Substitutions in a minibinder against a DUF4433 protein

The target was a DUF4433 domain-containing protein from Alphaproteobacteria.

Target sequence: MKLYHYTQEIYLEKIMEDGFLRAEEIDSVIPNVVWLTSEKFVPNICRPQDHSVSPPRFSDVKFHRFVFDSRDSSIRRWAFFRRKIKGAREEIDALEGKALEMKDNPKKWYVAEVPLKVSAHESAQTDPDYNFFVEGSGAINFFAP

Starting binder, 63 residues: MTLAELERELERLERIEARLMRRADAFDPNTLFSDESDALYVAAEETAQEIREVIRRIEEARQ

A model of the two together, with the target as the first chain:
Amino acid sequence: MKLYHYTQEIYLEKIMEDGFLRAEEIDSVIPNVVWLTSEKFVPNICRPQDHSVSPPRFSDVKFHRFVFDSRDSSIRRWAFFRRKIKGAREEIDALEGKALEMKDNPKKWYVAEVPLKVSAHESAQTDPDYNFFVEGSGAINFFAP
Amino acid sequence: MTLAELERELERLERIEARLMRRADAFDPNTLFSDESDALYVAAEETAQEIREVIRRIEEARQ
Repeated sequence: MKLYHYTQEIYLEKIMEDGFLRAEEIDSVIPNVVWLTSEKFVPNICRPQDHSVSPPRFSDVKFHRFVFDSRDSSIRRWAFFRRKIKGAREEIDALEGKALEMKDNPKKWYVAEVPLKVSAHESAQTDPDYNFFVEGSGAINFFAP
Repeated sequence: MTLAELERELERLERIEARLMRRADAFDPNTLFSDESDALYVAAEETAQEIREVIRRIEEARQ
């Protein structure tokens, strides 16, 4: 099964020069991991937001995705990995709750605890049916550098 | 195991994983992890780990 790491186009050159997708810190108690998803659209939780307009909207930015295989030995389901994290229940619930508010599906999330060597990448699309976000939902940039 | 036996085992495990994932995905995607859905995703990942080991052995057998 294909898995994707989504990133903004503006980060692509730096990622390719580095040669690796590296773990992102999103919370002080959730381990730093590389985030992946099986979803075919850019996760809404990682889309940049434009708060200079009312109502707030997602910023119009281009995304790319790196393609991986779910059979990669470095990759685990988030559903499995999340059970191994000690003392982070409130933070995990907050992360997953925010994703659900934004119509993302945490049950489709995967993680790698090691840097992933860059793979083939392609243009990625945002969900055409989700053009607004809920005020106060905030973006989490864990699918981009 | 022979290569043919390894390939049959891989197909068996893939069917098990697909069934577990189908059951897990039947839960409403707009809900948090329940104890029931969580157990299905854990079982699916354990099956996926077995699949990765069988793939590794197939690759060795083809060398």

All structures and binding effects described here were predicted by computation, and none was measured in an experiment.

Mutant 1. L32D+A44W+E46V was predicted to make binding much weaker than in the starting binder, the initial working design. In the loop between the binder's two helices, L32 had rested against target E96 and L100, while A44 and E46 on helix 2 only grazed target R77 and F80, respectively. The mutant could not be placed reliably on the target. An aspartate beside E96 may have replaced nonpolar contact with repulsion, but the three substitutions were not separated.

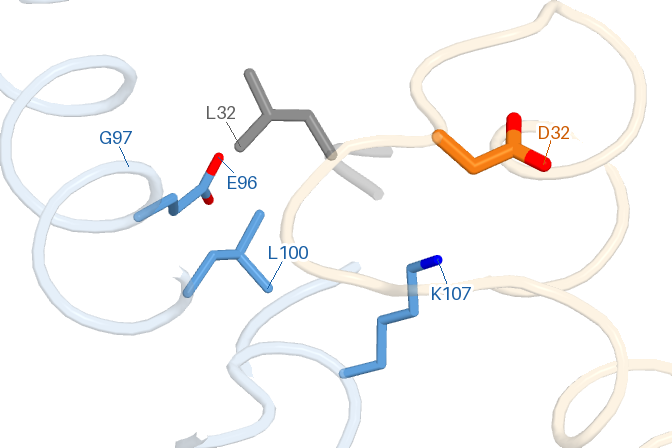
L32D laid onto the earlier design's pose near target E96, G97, L100 and K107, with the old side chain gray, the new one orange and target residues blue. In every panel, a dashed line is a polar contact in that particular model; only those that persist from model to model count as bonds in the text.

Mutant 2. The L32W+Y41F+V42A variant looked, in the prediction, like a far worse binder than the working design. Besides the loop contact at L32, it altered helix 2, where Y41 had lain against target A79 and K107, and V42 against F80 and R83. No dependable complex emerged. Extra bulk at 32, the missing hydroxyl at 41 or reduced packing at 42 could each have contributed.

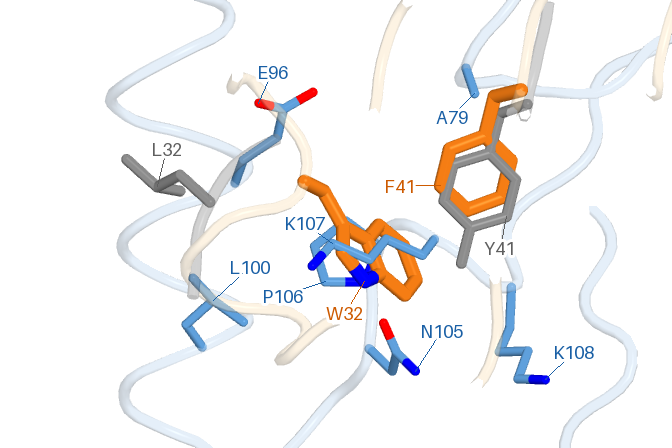
L32W and Y41F laid onto the earlier design's pose, with target residues including A79, E96, L100 and K107.

Mutant 3. Applied to the working design, F33R strongly disfavored modelled binding. The loop's F33 had nestled among target W78, A79, R82, E96, P106 and K107, and with arginine there the binder had no convincing placement. An aromatic ring can pack against both nonpolar residues and the carbon stems of charged ones. Arginine probably fitted less well and brought positive charge close to R82 and K107.

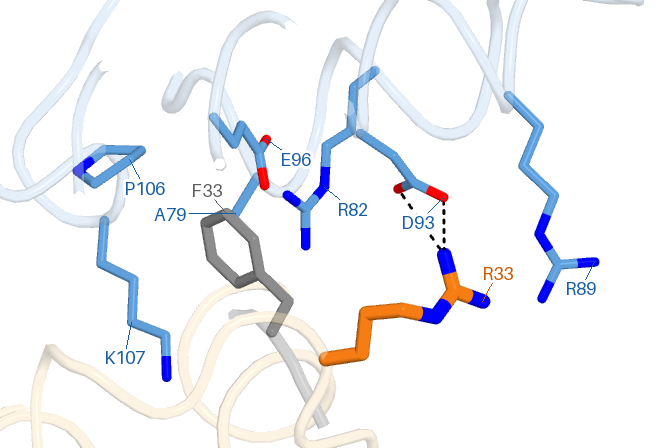
F33R among target residues including A79, R82, E96, P106 and K107.

Mutant 4. Where V42W was made, the binder's predicted affinity slipped. Tryptophan on helix 2 met the same target residues as valine had, F80 and R83, so the contacts did not explain the decline. The large ring may simply have been harder to accommodate than a compact side chain.

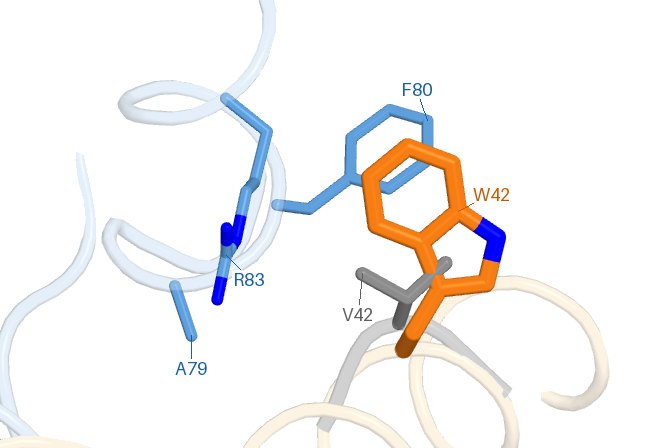
V42W beside target A79, F80 and R83.

Mutant 5. For E11A, the computed verdict was binding essentially unchanged from the working design. Neither glutamate nor alanine at this helix 1 position made lasting contact with the target, so there was apparently little to gain or lose. The working design kept E11 at this step.

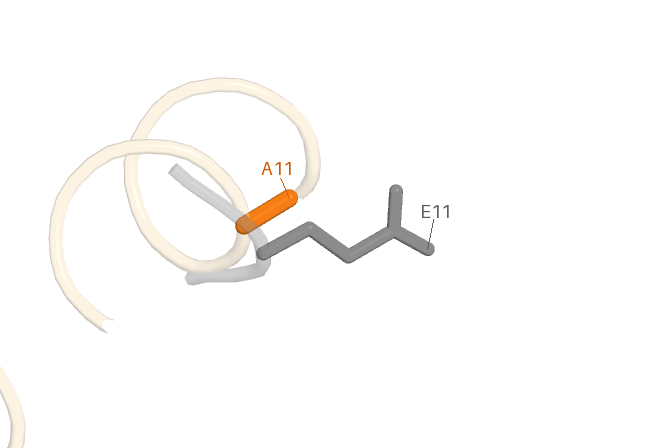
E11A, with no target residue near enough to be drawn.

Mutant 6. Judged against the working design, E17L+P29Q+Q49H conferred diminished predicted binding. E17 on helix 1 had formed salt bridges with target R71 and R77, whereas leucine merely brushed R77. The loop's P29 and helix 2's Q49 had made only marginal contacts, and their replacements made no steady ones. The binder also lost D25's salt bridge to target K108 and the backbone hydrogen bonds from D28 and T31 to K107. Removing the acid and relaxing the loop by replacing proline were both plausible causes.

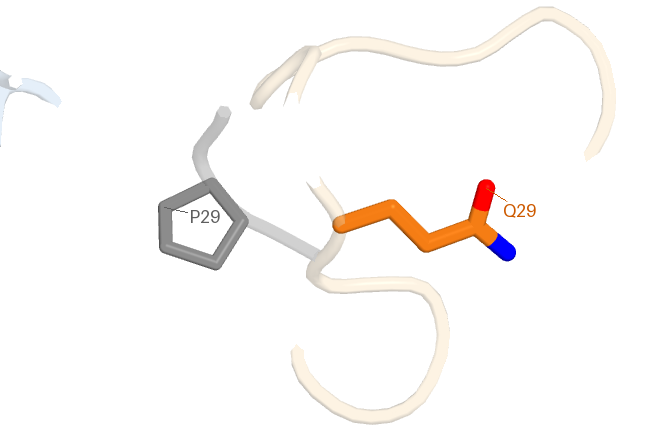
P29Q with the old binder laid onto the new pose and no target residue near enough to be drawn.

Mutant 7. R52Y was predicted to make binding weaker. From helix 2, R52 had hydrogen-bonded to the target backbone at S70, D72 and I75 and leaned on R71, whereas tyrosine only lay against S73. Arginine can donate hydrogen bonds to several carbonyls at once, which evidently outweighed its closeness to the like-charged target R76.

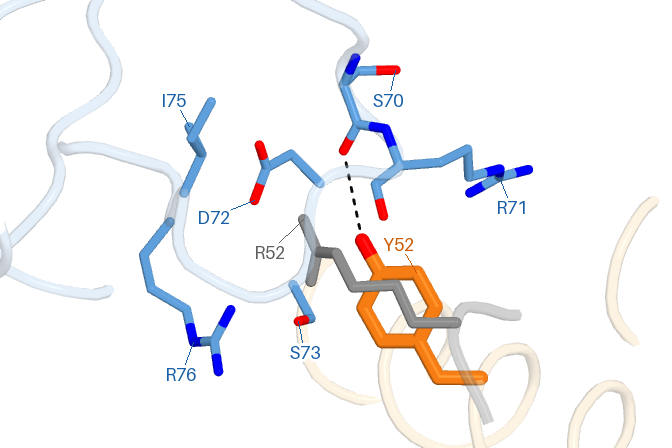
R52Y beside target S70, R71, D72, S73, I75 and R76.

Mutant 8. In the model, the N30D variant looked like a worse binder than the working design. This loop residue scarcely reached target L100 in either form, but its binder neighbor T31 lost a hydrogen bond to target K107. The added charge may have acted indirectly, by unsettling the loop.

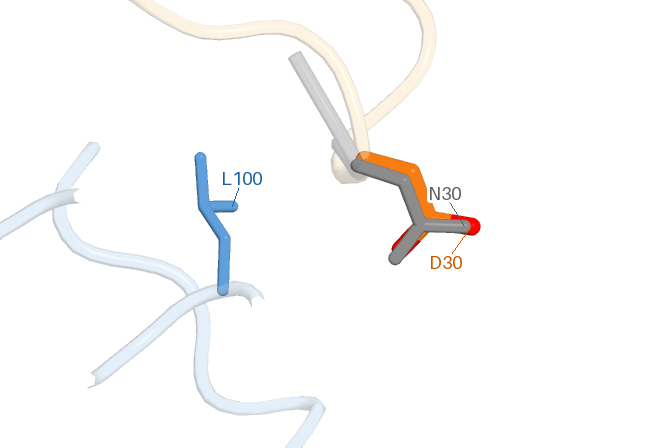
N30D near target L100.

Mutant 9. Applied to the working design, E17D disfavored predicted binding. Aspartate kept the negative charge on helix 1 but lost the salt bridges to target R71 and R77, retaining only a glancing contact with R77. Binder V42 also came away from target F80. Aspartate is one carbon shorter than glutamate, which suggested that this position needed reach as well as charge.

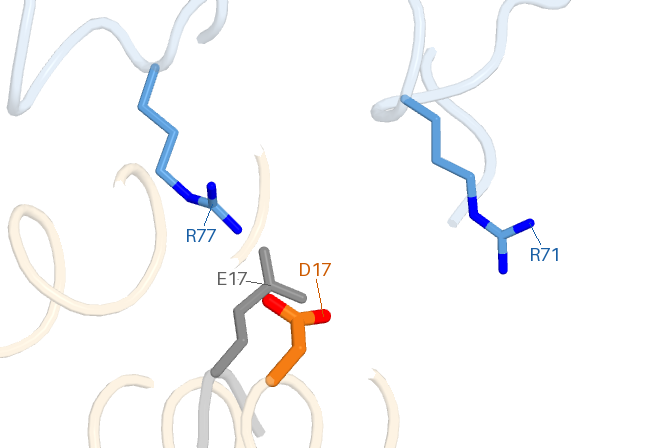
E17D near target R71 and R77.

Mutant 10. Where E11A+F27Y+S37E was introduced, predicted affinity climbed, and this became the working design. On helix 2, S37 had hardly reached target K107, but glutamate lay along that lysine and formed a salt bridge with it. A11 remained clear of the target, Y27 lost the loop phenylalanine's faint contact with K107, and binder F33 no longer rested on target W78. The new charge pair was the likeliest source of the gain, although S37E was not tested alone.

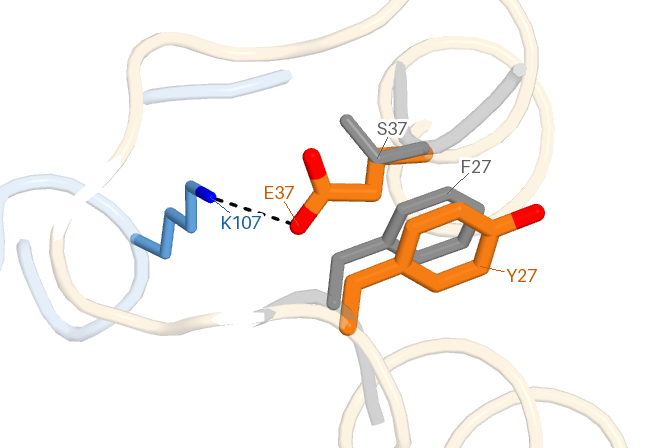
S37E and F27Y near target K107.

Mutant 11. For E37A, the prediction was weakened binding relative to the new working design. Alanine gave up both the packing and the salt bridge with target K107. Nearby, binder D25 lost its salt bridge to K108 and T31 lost a hydrogen bond to K107. This single substitution supported a real role for the glutamate, perhaps partly in holding the lysine where the binder loop could grip it.

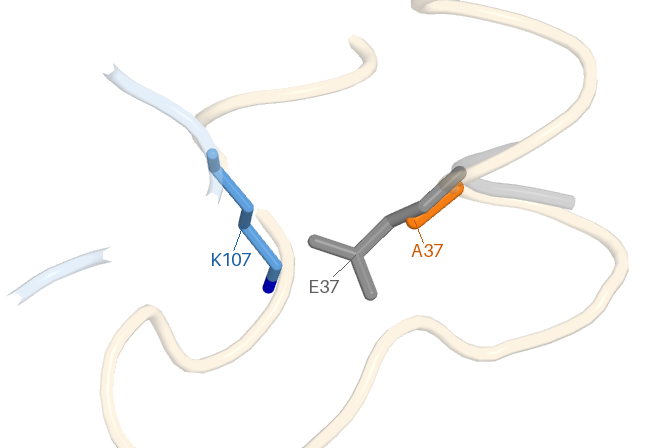
E37A near target K107.

Mutant 12. Judged against the working design, E14Q+E46K+I51L conferred greatly diminished binding in the calculation. E14 on helix 1, salt-bridged to target R71 at the start, now only skimmed it. On helix 2, E46 grazed target F80 and I51 pressed against R71. The mutant had no reliable binding position. Removing two acids and adding a lysine may have suited this arginine-rich surface poorly, though the reshaping at 51 could also have mattered.

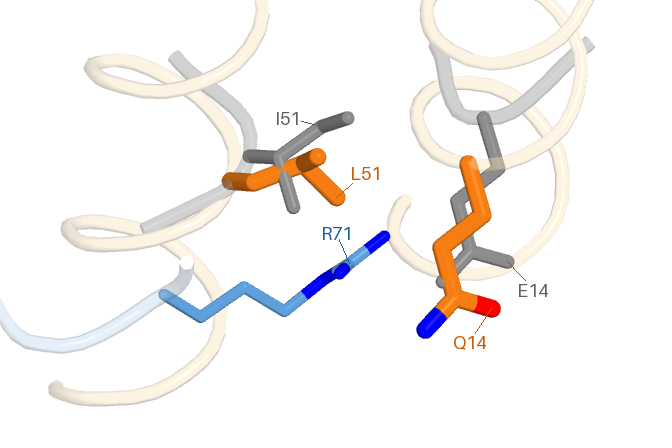
I51L and E14Q near target R71.

Mutant 13. E37I+E45Q+E46K was predicted to make binding far weaker. All three sites lay on helix 2: E37 had paired with target K107, E46 had grazed F80, and E45 had lain against R76, R77 and F80 while hydrogen-bonding to the R77 backbone. No trustworthy complex was obtained. Each substitution made the binder less negative opposite a basic surface, a likely shared cause.

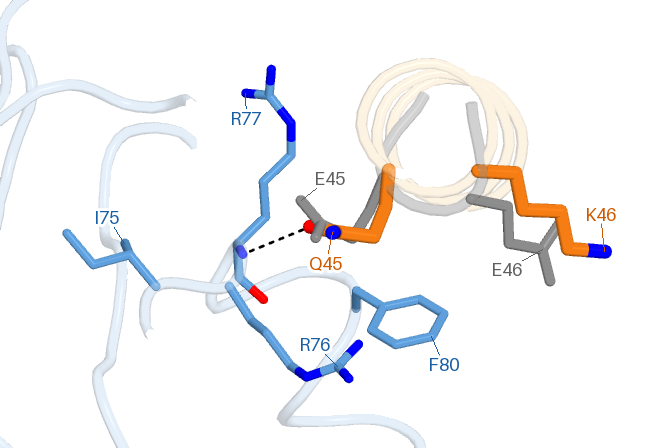
E45Q and E46K beside target I75, R76, R77 and F80.

Mutant 14. The E14K+L32I+E45S variant was predicted to be a much worse binder than the working design, and its placement was uncertain. The substitutions reversed a charge near target R71, reshaped the loop residue that had met E96 and L100, and shortened the side chain that had lain against R76, R77 and F80. Serine probably could not reproduce E45's contacts, but its share of the loss was unknown.

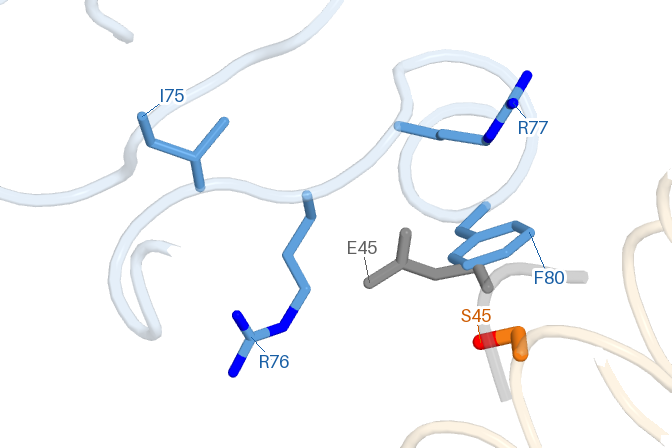
E45S beside target I75, R76, R77 and F80.

Mutant 15. Applied to the working design, I55L favored predicted binding and was carried forward. Late in helix 2, isoleucine and leucine both rested on target R71, so no new contact accounted for the gain. Leucine branches farther from the backbone and may have fitted the arginine's stem more closely, or better stabilized the helix.

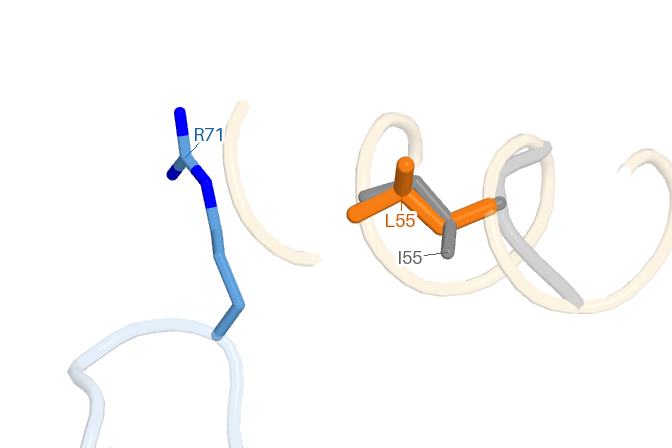
I55L beside target R71.

Mutant 16. With L55F, modelled affinity slipped below that of the working design. Phenylalanine still met target R71, but binder E17 switched its salt bridge from R71 to R77, L32 left target E96, and Y41 left R77. The larger ring may have shifted the binder enough to disturb distant contacts.

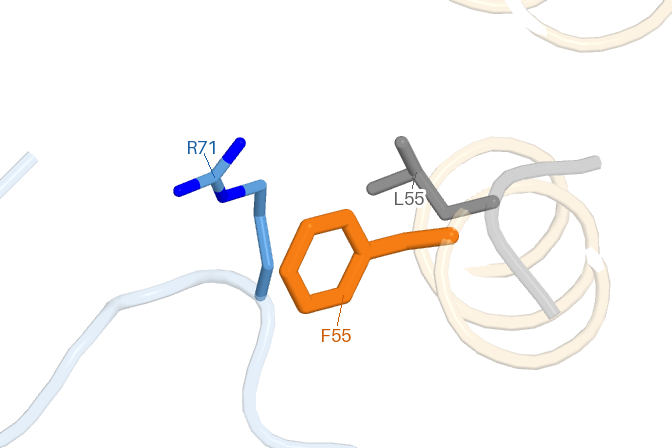
L55F beside target R71.

Mutant 17. For E14K+F33L+L55V, the computed outcome was sharply weakened binding relative to the working design, with no credible bound arrangement. E14 and L55 had bordered target R71, and F33 had sat among A79, R82, E96, P106 and K107. Losing that ring was a plausible cause, as in mutant 3, but so were a lysine near R71 and a smaller side chain at 55.

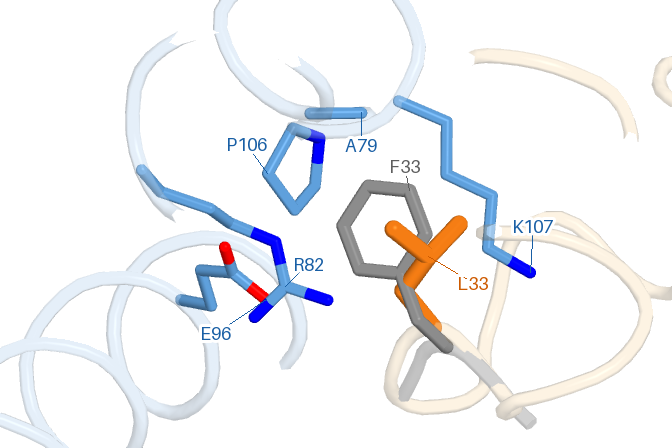
F33L among target A79, R82, E96, P106 and K107.

Mutant 18. Judged against the working design, D38L conferred greatly improved predicted binding, and it was kept. On helix 2, D38 had formed salt bridges with target R82 and R83. Leucine gave these up and settled against A79, while binder E46 came to rest on target F80. Exposed salt bridges often repay little of the cost of stripping water from their charges, so covering the nonpolar A79 was probably worth more, and may have seated the helix better.

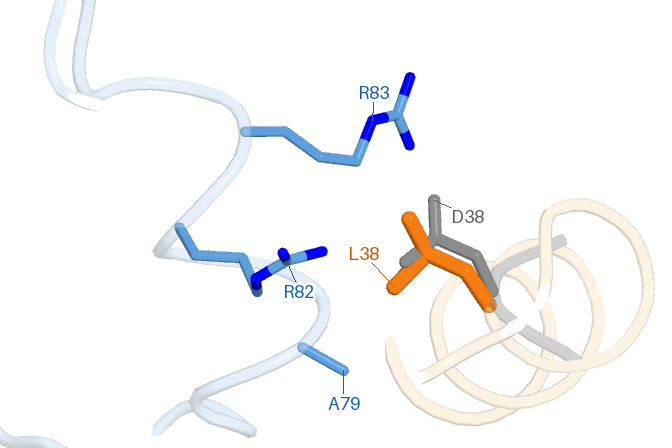
D38L beside target A79, R82 and R83.

Mutant 19. A48L was predicted to make binding weaker than in the working design. Alanine on helix 2 had only brushed target R71, whereas leucine pressed on S70 and R71. Binder R52 gained a hydrogen bond to the R71 backbone and contact with S73, but E17 lost its salt bridge to R71. The added bulk may have crowded that arginine away from its partner, costing more than the new contacts returned.

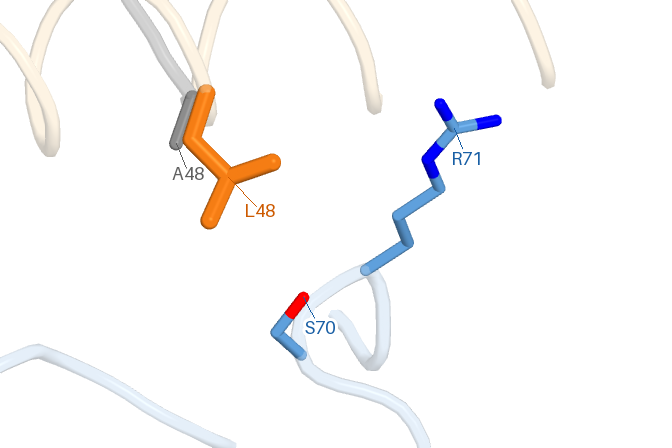
A48L beside target S70 and R71.

The best design overall was mutant 18, which carried E11A+F27Y+S37E+D38L+I55L. It had a confidently modelled interface and was predicted to bind far better than the starting binder.

Final sequence: MTLAELERELARLERIEARLMRRADAYDPNTLFSDEELALYVAAEETAQEIREVLRRIEEARQ

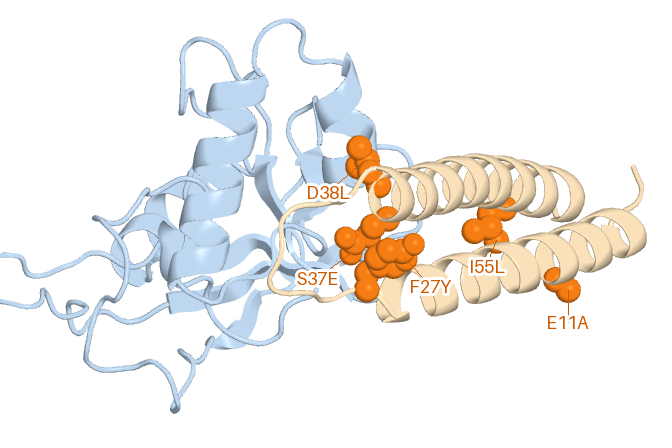
The whole final complex, with the target pale blue, the binder pale orange and the side chains that differ from the start as orange spheres.

The predictions favored a binder that met this basic surface with well-placed acids and closely fitting nonpolar side chains. Glutamate at binder position 17 reached target R71, and glutamate at 37 paired with K107. Binder R52 supplied hydrogen bonds to the backbone of target S70, D72 and I75. Around target A79 and F80, the preferred residues were phenylalanine at 33, leucine at 38 and a compact valine at 42, while leucine at 55 suited R71. Binder D25, D28 and T31 held target K107 and K108, and L32, Y41, E45 and I51 also carried contacts, though none of these was varied alone.

The predictions disfavored shortening the acids at 17 and 37, putting arginine at 33 or tyrosine at 52, placing aspartate at 30, and adding bulk at 42 or 48 or an aromatic ring at 55. Combinations that replaced acids with lysine also fared badly. Yet an acid was not always the preferred answer to a nearby arginine: at position 38, the models favored leucine against A79 over salt bridges to R82 and R83.